Designing a minibinder against a spider transposase-like domain

The target is the Araneus ventricosus transposable element P transposase-like GTP-binding insertion domain-containing protein, possibly just one domain of it: MLKLVRNTFGEKRYLFSSKIIDWKYMEALHKLQESEGVHLGNKLRGGHIKFSKQKMKVKLAAQLFSSSVADAIDIDYCHNKLKLQDFTRSEATVEFLRLINTLFDVLNSRSIGQHGYKKAVSKQNADLYLKFMHKAKAYILSLKESRGGLPILESRRKTGFLGFLICIKSFGCCIEFFWRKSHEVDHTAPEEL

The starting design is an 82-residue minibinder: SESERLRAQIFQVLSRLRQLFRRAGDPAQLILNDEVSEAVRRGDADEAIAVIREMLANSSDPEARHNIRELLRLAQRWRRAQ

Folding the sequences together gives this model.
């Protein structure tokens, strides 16, 4: 699913939430880092931008959809002093990267399935996870392939995003199951996601 | 400005904390960390501080707690500098 979302983003170049999500910011970050001879705490390289021969490499997709890439694009916003024109109006793209990164990290967290999961499963933590999954579902449902156009989930490029939605539902069911197992008091199950 | 400097320092600590939470496999703290980031980007210091306090209340790891306390001090100074 992560590779397919990367493929859709890089090949369509544009997605829309409330504002434009634009592949140009990935290219701009790469170009800036190449021209300055520095890397801003991320692994973005030419192979992440020109990925057509490496579409099956999950590692490249994960390195692109990383908090460090989102932070680097957001550096003009965070530091304010650079004020780089290439990164103006990047907010929706940064949001997309952060949401996908956090969603992927939460869905693949080993602590939920091991010692950390038993420790982390509580009424407060279950509510936090379910709230996040509701937010992530609403965000993915809101994505469009063109301004004012069809939802991405009604398009030919839906598969990766649909995969995330299936995993969100599975995660919600899993949290409900573990919460019941860790709790002896008769509590009602959370509402369906 | 002092506000802009403090804001930048806040994001540096958030980045360090995110790496700690990812390595520890702590999804709840990852979610809260992102909520702080979102609040800071909106300029909402009160919300950021409230979420940071929730992060601290849910943390037992000394390294994480040290960085969360640093984050709290920075956010409180940032609120005053606005």
């Amino acid at each position: 699913m992560l590779k397919l979302v990367r493929n859709t983003f890089g090949e369509k170049r544009y997605l829309f939430s409330s504002k434009i999500i634009d592949w140009k910011y990935m290219e701009a970050l790469h170009k800036l880092q190449e021209s300055e001879g520095v890397h801003l705490g991320n692994k973005l390289r030419g192979g992440h931008i020109k990925f057509s021969k490496q579409k099956m490499k999950v590692k490249l997709a994960a390195q692109l959809f990383s908090s460090s890439v989102a932070d680097a694009i957001d550096i003009d916003y965070c530091h304010n002093k650079l004020k780089l024109q290439d990164f103006t109006r990047s907010e929706a793209t940064v949001e997309f990267l952060r949401l996908i990164n956090t969603l992927f990290d939460v869905l693949n967290s080993r602590s939920i399935g091991q010692h950390g999961y038993k420790k982390a499963v509580s009424k407060q933590n279950a509510d936090l996870y379910l709230k996040f999954m509701h937010k992530a579902k609403a965000y993915i449902l809101s994505l469009k392939e063109s301004r004012g156009g069809l939802p991405i989930l009604e398009s030919r490029r839906k598969t990766g995003f649909l995969g995330f939605l299936i995993c969100i539902k599975s995660f919600g069911c899993c949290i409900e199951f573990f919460w019941r197992k860790s709790h002896e008091v008769d509590h009602t199950a959370p509402e369906e996601l | 400005s002092e506000s802009e400097r403090l804001r930048a320092q806040i994001f540096q600590v958030l980045s360090r904390l995110r790496q700690l939470f990812r390595r520890a496999g702590d999804p709840a703290q990852l979610i809260l960390n992102d909520e702080v980031s979102e609040a800071v980007r909106r300029g909402d210091a009160d919300e950021a501080i409230a979420v940071i306090r929730e992060m601290l209340a849910n943390s037992s790891d000394p390294e994480a707690r040290h960085n969360i306390r640093e984050l709290l001090r920075l956010a409180q100074r940032w609120r005053r500098a606005q």

The site is mostly helical. It includes the target's acidic Asp71 and Asp74, a stretch running from Glu95 and Arg98 to Asp105 and Val106, and a largely nonpolar patch around Leu128, Tyr129 and Phe132, next to Lys135. The binder meets it mainly with its first two helices. All structures and binding outcomes here are computed by a model, not measured. Each candidate is made from the best design so far and compared with it.

What does Arg7Phe, in the binder's first helix, do to the starting design? Predicted binding is reduced. Arg7 has no steady contact, whereas the phenylalanine lies against the target's Asp74 and Cys78. The binder shifts, gaining packing elsewhere but losing the hydrogen bond from its Arg18 to the target's Asn101. A nonpolar ring may be a poor neighbor for an aspartate, though the shift blurs the cause. The change is dropped.

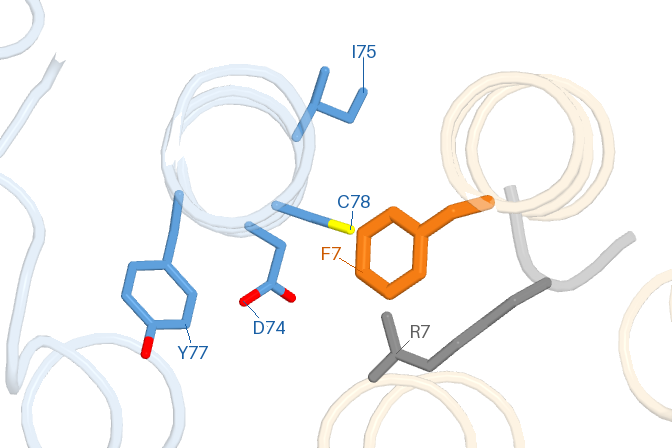
Arg7Phe near the target's Asp74, Ile75, Tyr77 and Cys78, with the old side chain in gray, the new one in orange and target residues in blue. Only one of the repeated predictions is pictured each time, with dashes for its possible hydrogen bonds; a bond that most other predictions lack is treated as absent in the text.

How does Asp34Tyr, in the second helix, fare? It is predicted to stabilize the complex greatly, and it is carried forward. The aspartate hydrogen-bonds to the target's Thr102, while the tyrosine nestles among Arg98, Leu99, Thr102, Phe132 and Lys135. The ring probably fills a space lined by nonpolar groups and the hydrocarbon stems of charged side chains. As the binder repositions, its Glu38 and Arg41 lose their salt bridges, but its Arg7 gains one with the target's Asp74, and its Phe11 settles against the target's Asp71 and Arg98.

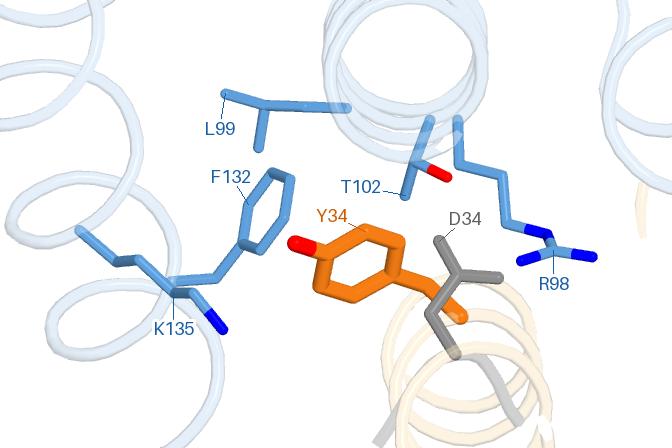
Asp34Tyr with the target's Arg98, Leu99, Thr102, Phe132 and Lys135.

What about Arg41Ala, farther along that helix? Predicted binding is essentially unchanged, so the arginine stays. It rests on the target's Val94 but also brings a positive charge close to the target's Arg98. Alanine hardly reaches the surface, and the binder's Tyr34 picks up a hydrogen bond to the target's Lys135. Lost packing and relieved repulsion may roughly cancel.

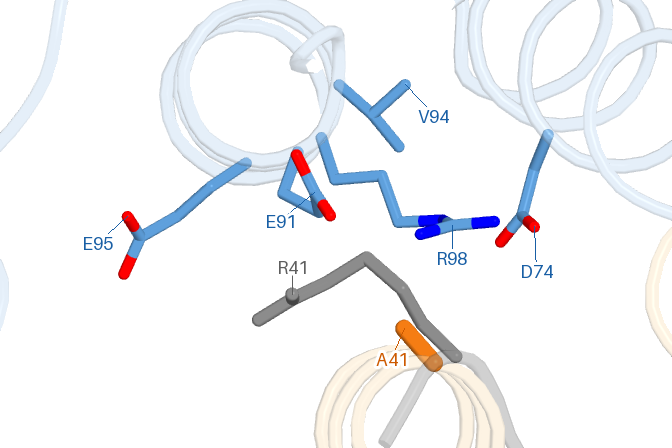
Arg41Ala beside the target's Asp74, Val94, Glu95 and Arg98.

What happens with Glu4Gly/Phe11Tyr, both in the first helix? This candidate ranks better and becomes the best design so far. Glycine gives up the glutamate's packing and hydrogen bond with the target's His79. Tyr11 no longer leans on the target's Arg98, but it keeps the ring against Asp71, Asp74 and Ile75 and adds a hydrogen bond to Asp74. The binder's Glu38 now packs against that arginine. A hydroxyl suits this acidic patch, but the gain cannot be assigned to either change alone.

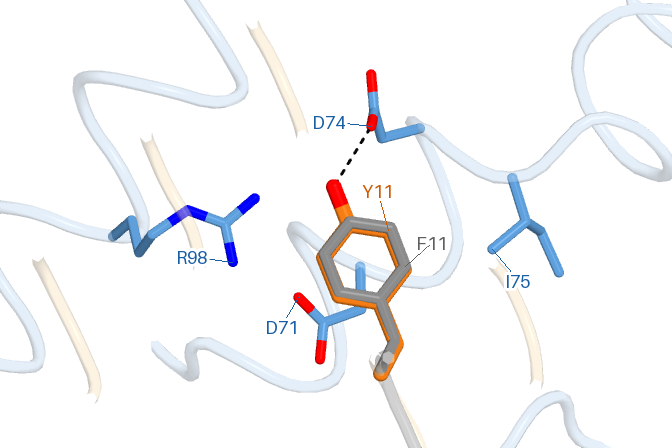
Phe11Tyr with the target's Asp71, Asp74, Ile75 and Arg98.

How does Gly4His/Ser37Pro, with a change in each of these helices, compare? The model expects a weaker binder, and the pair is discarded. Where glycine only grazes the target's Asp76, histidine touches Cys78 and hydrogen-bonds to its backbone. Proline sits against the target's Arg98, as serine does. The contacts do not explain the decline, but proline lacks the backbone NH that a helix relies on and may strain this one.

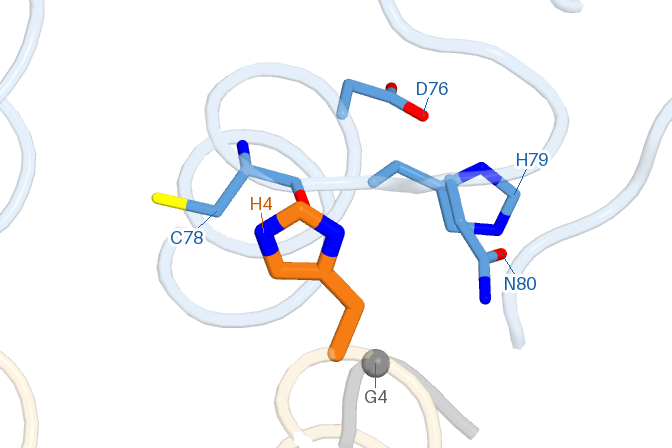
Gly4His near the target's Asp76, Cys78, His79 and Asn80.

What is the effect of Tyr11Ala/Leu32Gly, which shortens a side chain on each helix? It is predicted to destabilize the complex and is not kept. Ala11 still reaches the target's Ile75 but loses Asp71 and Asp74, hydrogen bond included. Gly32 gives up the leucine's contact with the target's Leu128, and glycine also tends to loosen helices. A new salt bridge from the binder's Glu35 to the target's Lys135 apparently cannot compensate. Either change could be responsible.

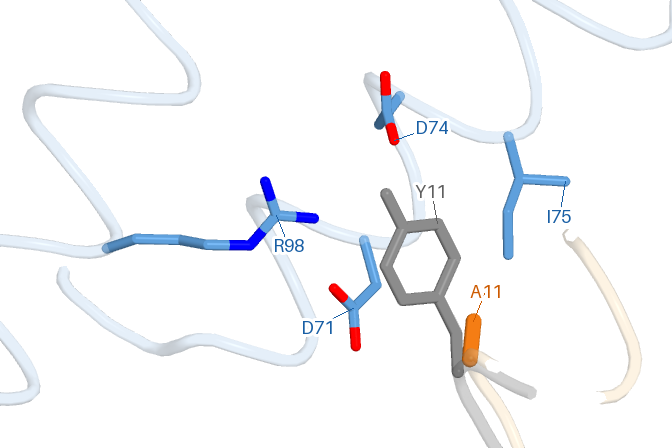
Tyr11Ala with the target's Asp71, Asp74, Ile75 and Arg98.

Where does Asp26Ser/Tyr34Thr, in the connecting loop and second helix, rank? It ranks worse, so the best design so far stands. Neither residue at binder position 26 makes lasting contact. Thr34 touches and hydrogen-bonds to the target's Thr102 but cannot span the surface from Arg98 to Lys135 as tyrosine does. The binder's Arg18 also trades its salt bridge with the target's Asp71 for hydrogen bonds. Losing the ring is the likelier cause, consistent with the earlier result for Asp34Tyr alone.

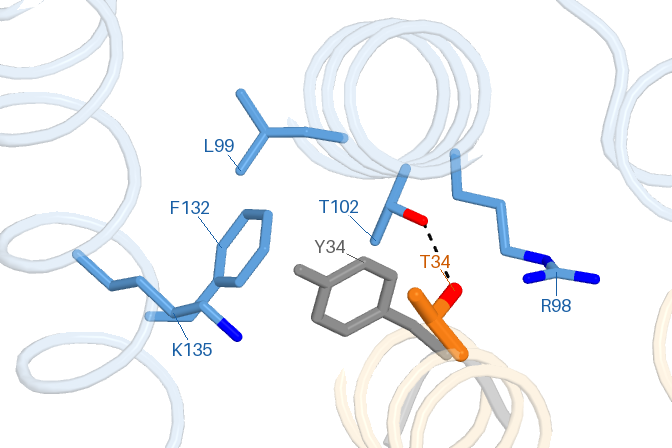
Tyr34Thr with the target's Arg98, Leu99, Thr102, Phe132 and Lys135.

What does Leu30Ala, early in the second helix, do? The candidate ranks about the same and is not adopted. Leucine only brushes the target's Thr102, Asp105 and Val106, and alanine just skims Thr102. The binder's Arg22 also stops packing against the target's Asp105. So peripheral a leucine seems to contribute little.

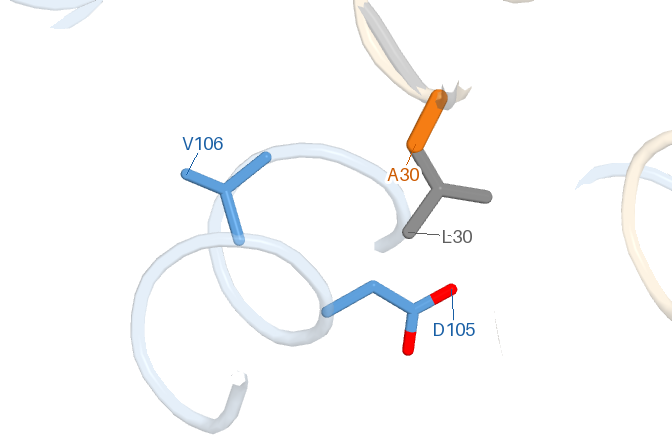
Leu30Ala beside the target's Asp105 and Val106.

How does Ala28Leu/Glu38Arg, both in the second helix, turn out? Predicted binding is reduced, and neither change is retained. Leu28 keeps alanine's packing and backbone hydrogen bond with the target's Tyr129 and extends to Asn125 and Leu128, but the binder's Ile31 loses touch with Leu128. Glu38 forms a salt bridge with the target's Arg98 despite lying near Glu95. Arg38 pairs with Glu95 instead and approaches the positive Lys135. Crowding, the charge reversal or both may be at fault.

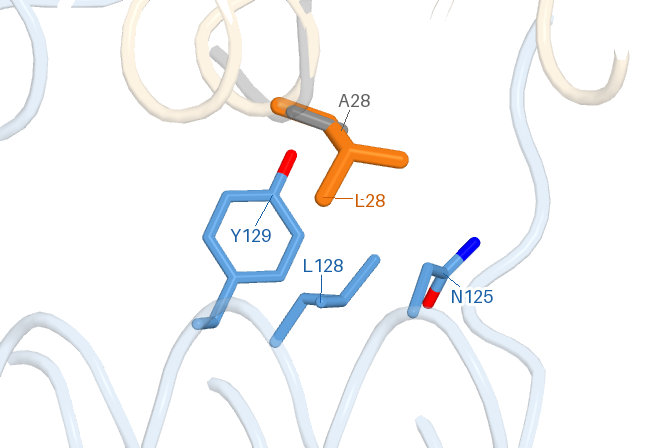
Ala28Leu with the target's Asn125, Leu128 and Tyr129.

What follows from Arg22Met, in the first helix? The model sees no real difference in binding, and arginine remains. Methionine preserves the packing against the target's Asp105 but cannot form the salt bridge, and the binder's Tyr34 loses contact with the target's Lys135. The salt bridge appears dispensable, perhaps because water competes for both charges.

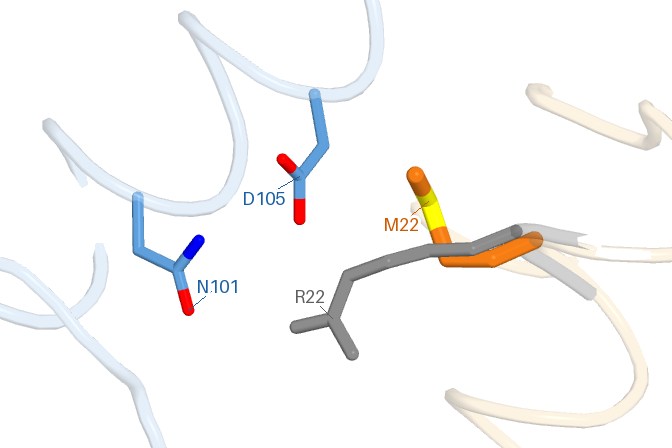
Arg22Met near the target's Asn101 and Asp105.

What about Tyr11Glu/Glu35His, one on each helix? This is expected to be a much weaker binder and is set aside. Glu11 replaces the ring and its hydrogen bond with a negative charge beside the target's Asp71 and Asp74. It forms a salt bridge with the target's Arg98, but the binder's Glu38 loses its own. Either residue at binder position 35 scarcely meets the target's Leu128, so lost packing and repulsion at position 11 are the more plausible explanation.

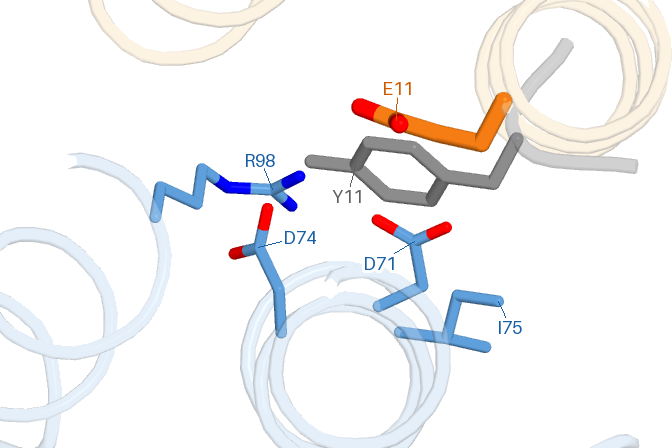
Tyr11Glu with the target's Asp71, Asp74, Ile75 and Arg98.

How does Tyr11Asn/Ala28Asn, again spanning both helices, compare? It ranks far worse and goes no further. Asn11 holds on to the target's Asp71 but not Asp74 or Ile75. Asn28 spreads over the target's Asn125, Leu128 and Tyr129, yet the backbone hydrogen bond to Tyr129 disappears. A small amide probably cannot stand in for the ring, and another may sit poorly on a largely nonpolar patch.

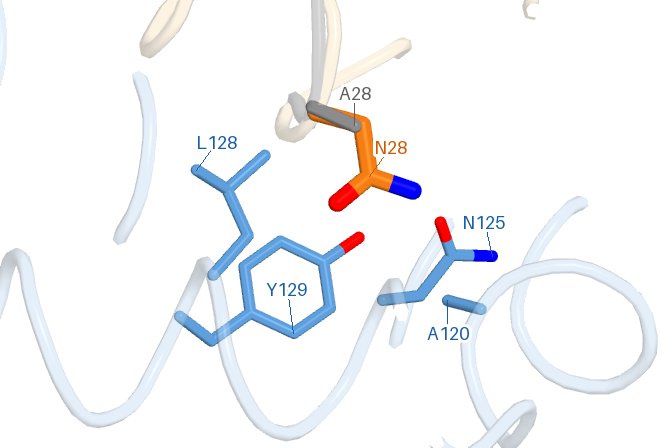
Ala28Asn with the target's Asn125, Leu128 and Tyr129.

What happens with Ile31Arg/Glu38Arg, both in the second helix? The pair is predicted to destabilize the complex severely and is rejected. The model finds no reliable binding arrangement, so the new contacts are unknown. Ile31 normally sits among the target's Val106, Leu128, Tyr129 and Phe132, where a long charged side chain would probably be costly to bury. Reversing the charge that pairs with the target's Arg98 may add to the damage.

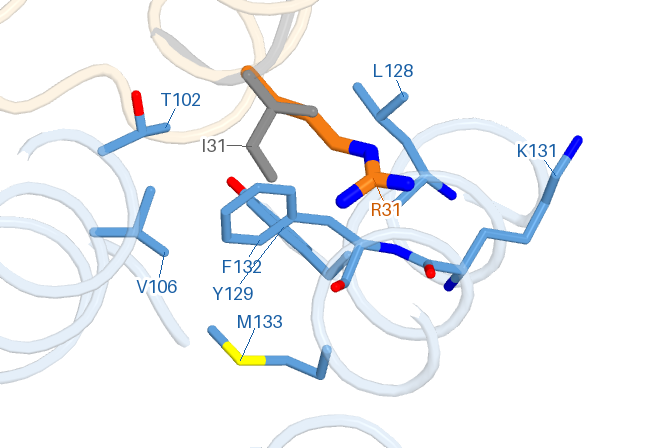
Ile31Arg laid onto the earlier design's pose, with the target's Val106, Leu128, Tyr129 and Phe132.

What is the result of Tyr11Asn/Ala28Val, in the first and second helices? Predicted binding is reduced, and the changes are left behind. Asn11 makes only glancing contact with the target's Asp71 and Asp74. Val28 lies on the target's Asn125, Leu128 and Tyr129, without the backbone hydrogen bond. The binder gains salt bridges through Glu35 and Arg41 but loses that of Arg18. The decline is milder than with Tyr11Asn/Ala28Asn, suggesting that position 28 tolerates nonpolar valine better than asparagine.

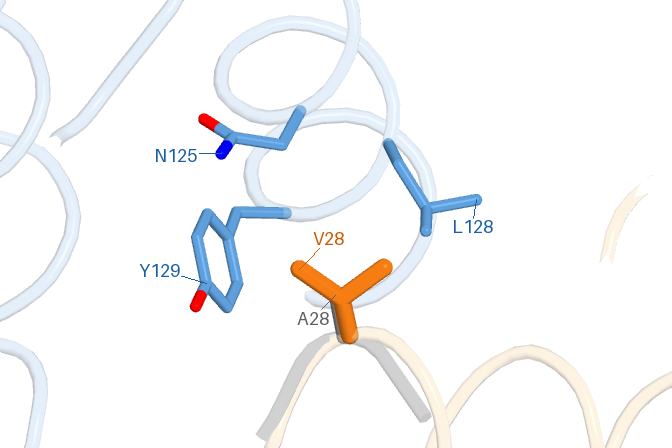
Ala28Val with the target's Asn125, Leu128 and Tyr129.

What does Glu38Ala, in the second helix, do by itself? It ranks worse, so glutamate stays. Alanine has no steady contact, which removes both the repulsion from the target's Glu95 and the packing and salt bridge with Arg98. The binder's Tyr11 now touches and hydrogen-bonds to that arginine, apparently without making up the loss. The glutamate seems worth keeping despite its acidic neighbor.

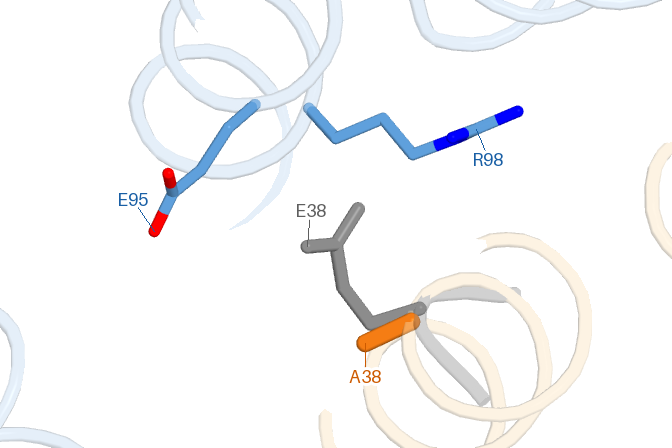
Glu38Ala beside the target's Glu95 and Arg98.

The best design overall carries Glu4Gly/Phe11Tyr/Asp34Tyr and ranks far better than the start, with a confidently predicted interface: SESGRLRAQIYQVLSRLRQLFRRAGDPAQLILNYEVSEAVRRGDADEAIAVIREMLANSSDPEARHNIRELLRLAQRWRRAQ

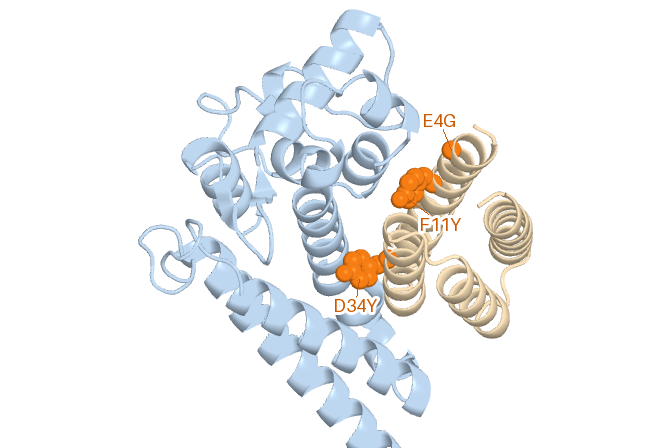
The whole final complex, with the target in pale blue, the binder in pale orange and side chains that differ from the start as orange spheres.

The predictions most clearly favor a large aromatic side chain at binder position 34, where tyrosine covers the target's Leu99, Thr102 and Phe132 and reaches Arg98 and Lys135. They also favor glutamate at binder position 38, paired with the target's Arg98. Evidence from paired changes supports tyrosine at position 11, against the target's Asp71, Asp74 and Ile75, and nonpolar residues facing the patch around the target's Leu128 and Tyr129: small Ala28, with Ile31 and Leu32. The binder's Arg7 and Arg18 supply salt bridges to the acidic patch, while positions 22, 30 and 41 each accept a substitution with little predicted effect.

The predictions argue against phenylalanine at binder position 7, small polar residues at 34 and alanine at 38. With less certainty, they disfavor small or acidic residues at 11, larger ones at 28, arginine at 31 or 38, and glycine at 32 or proline at 37 within the second helix.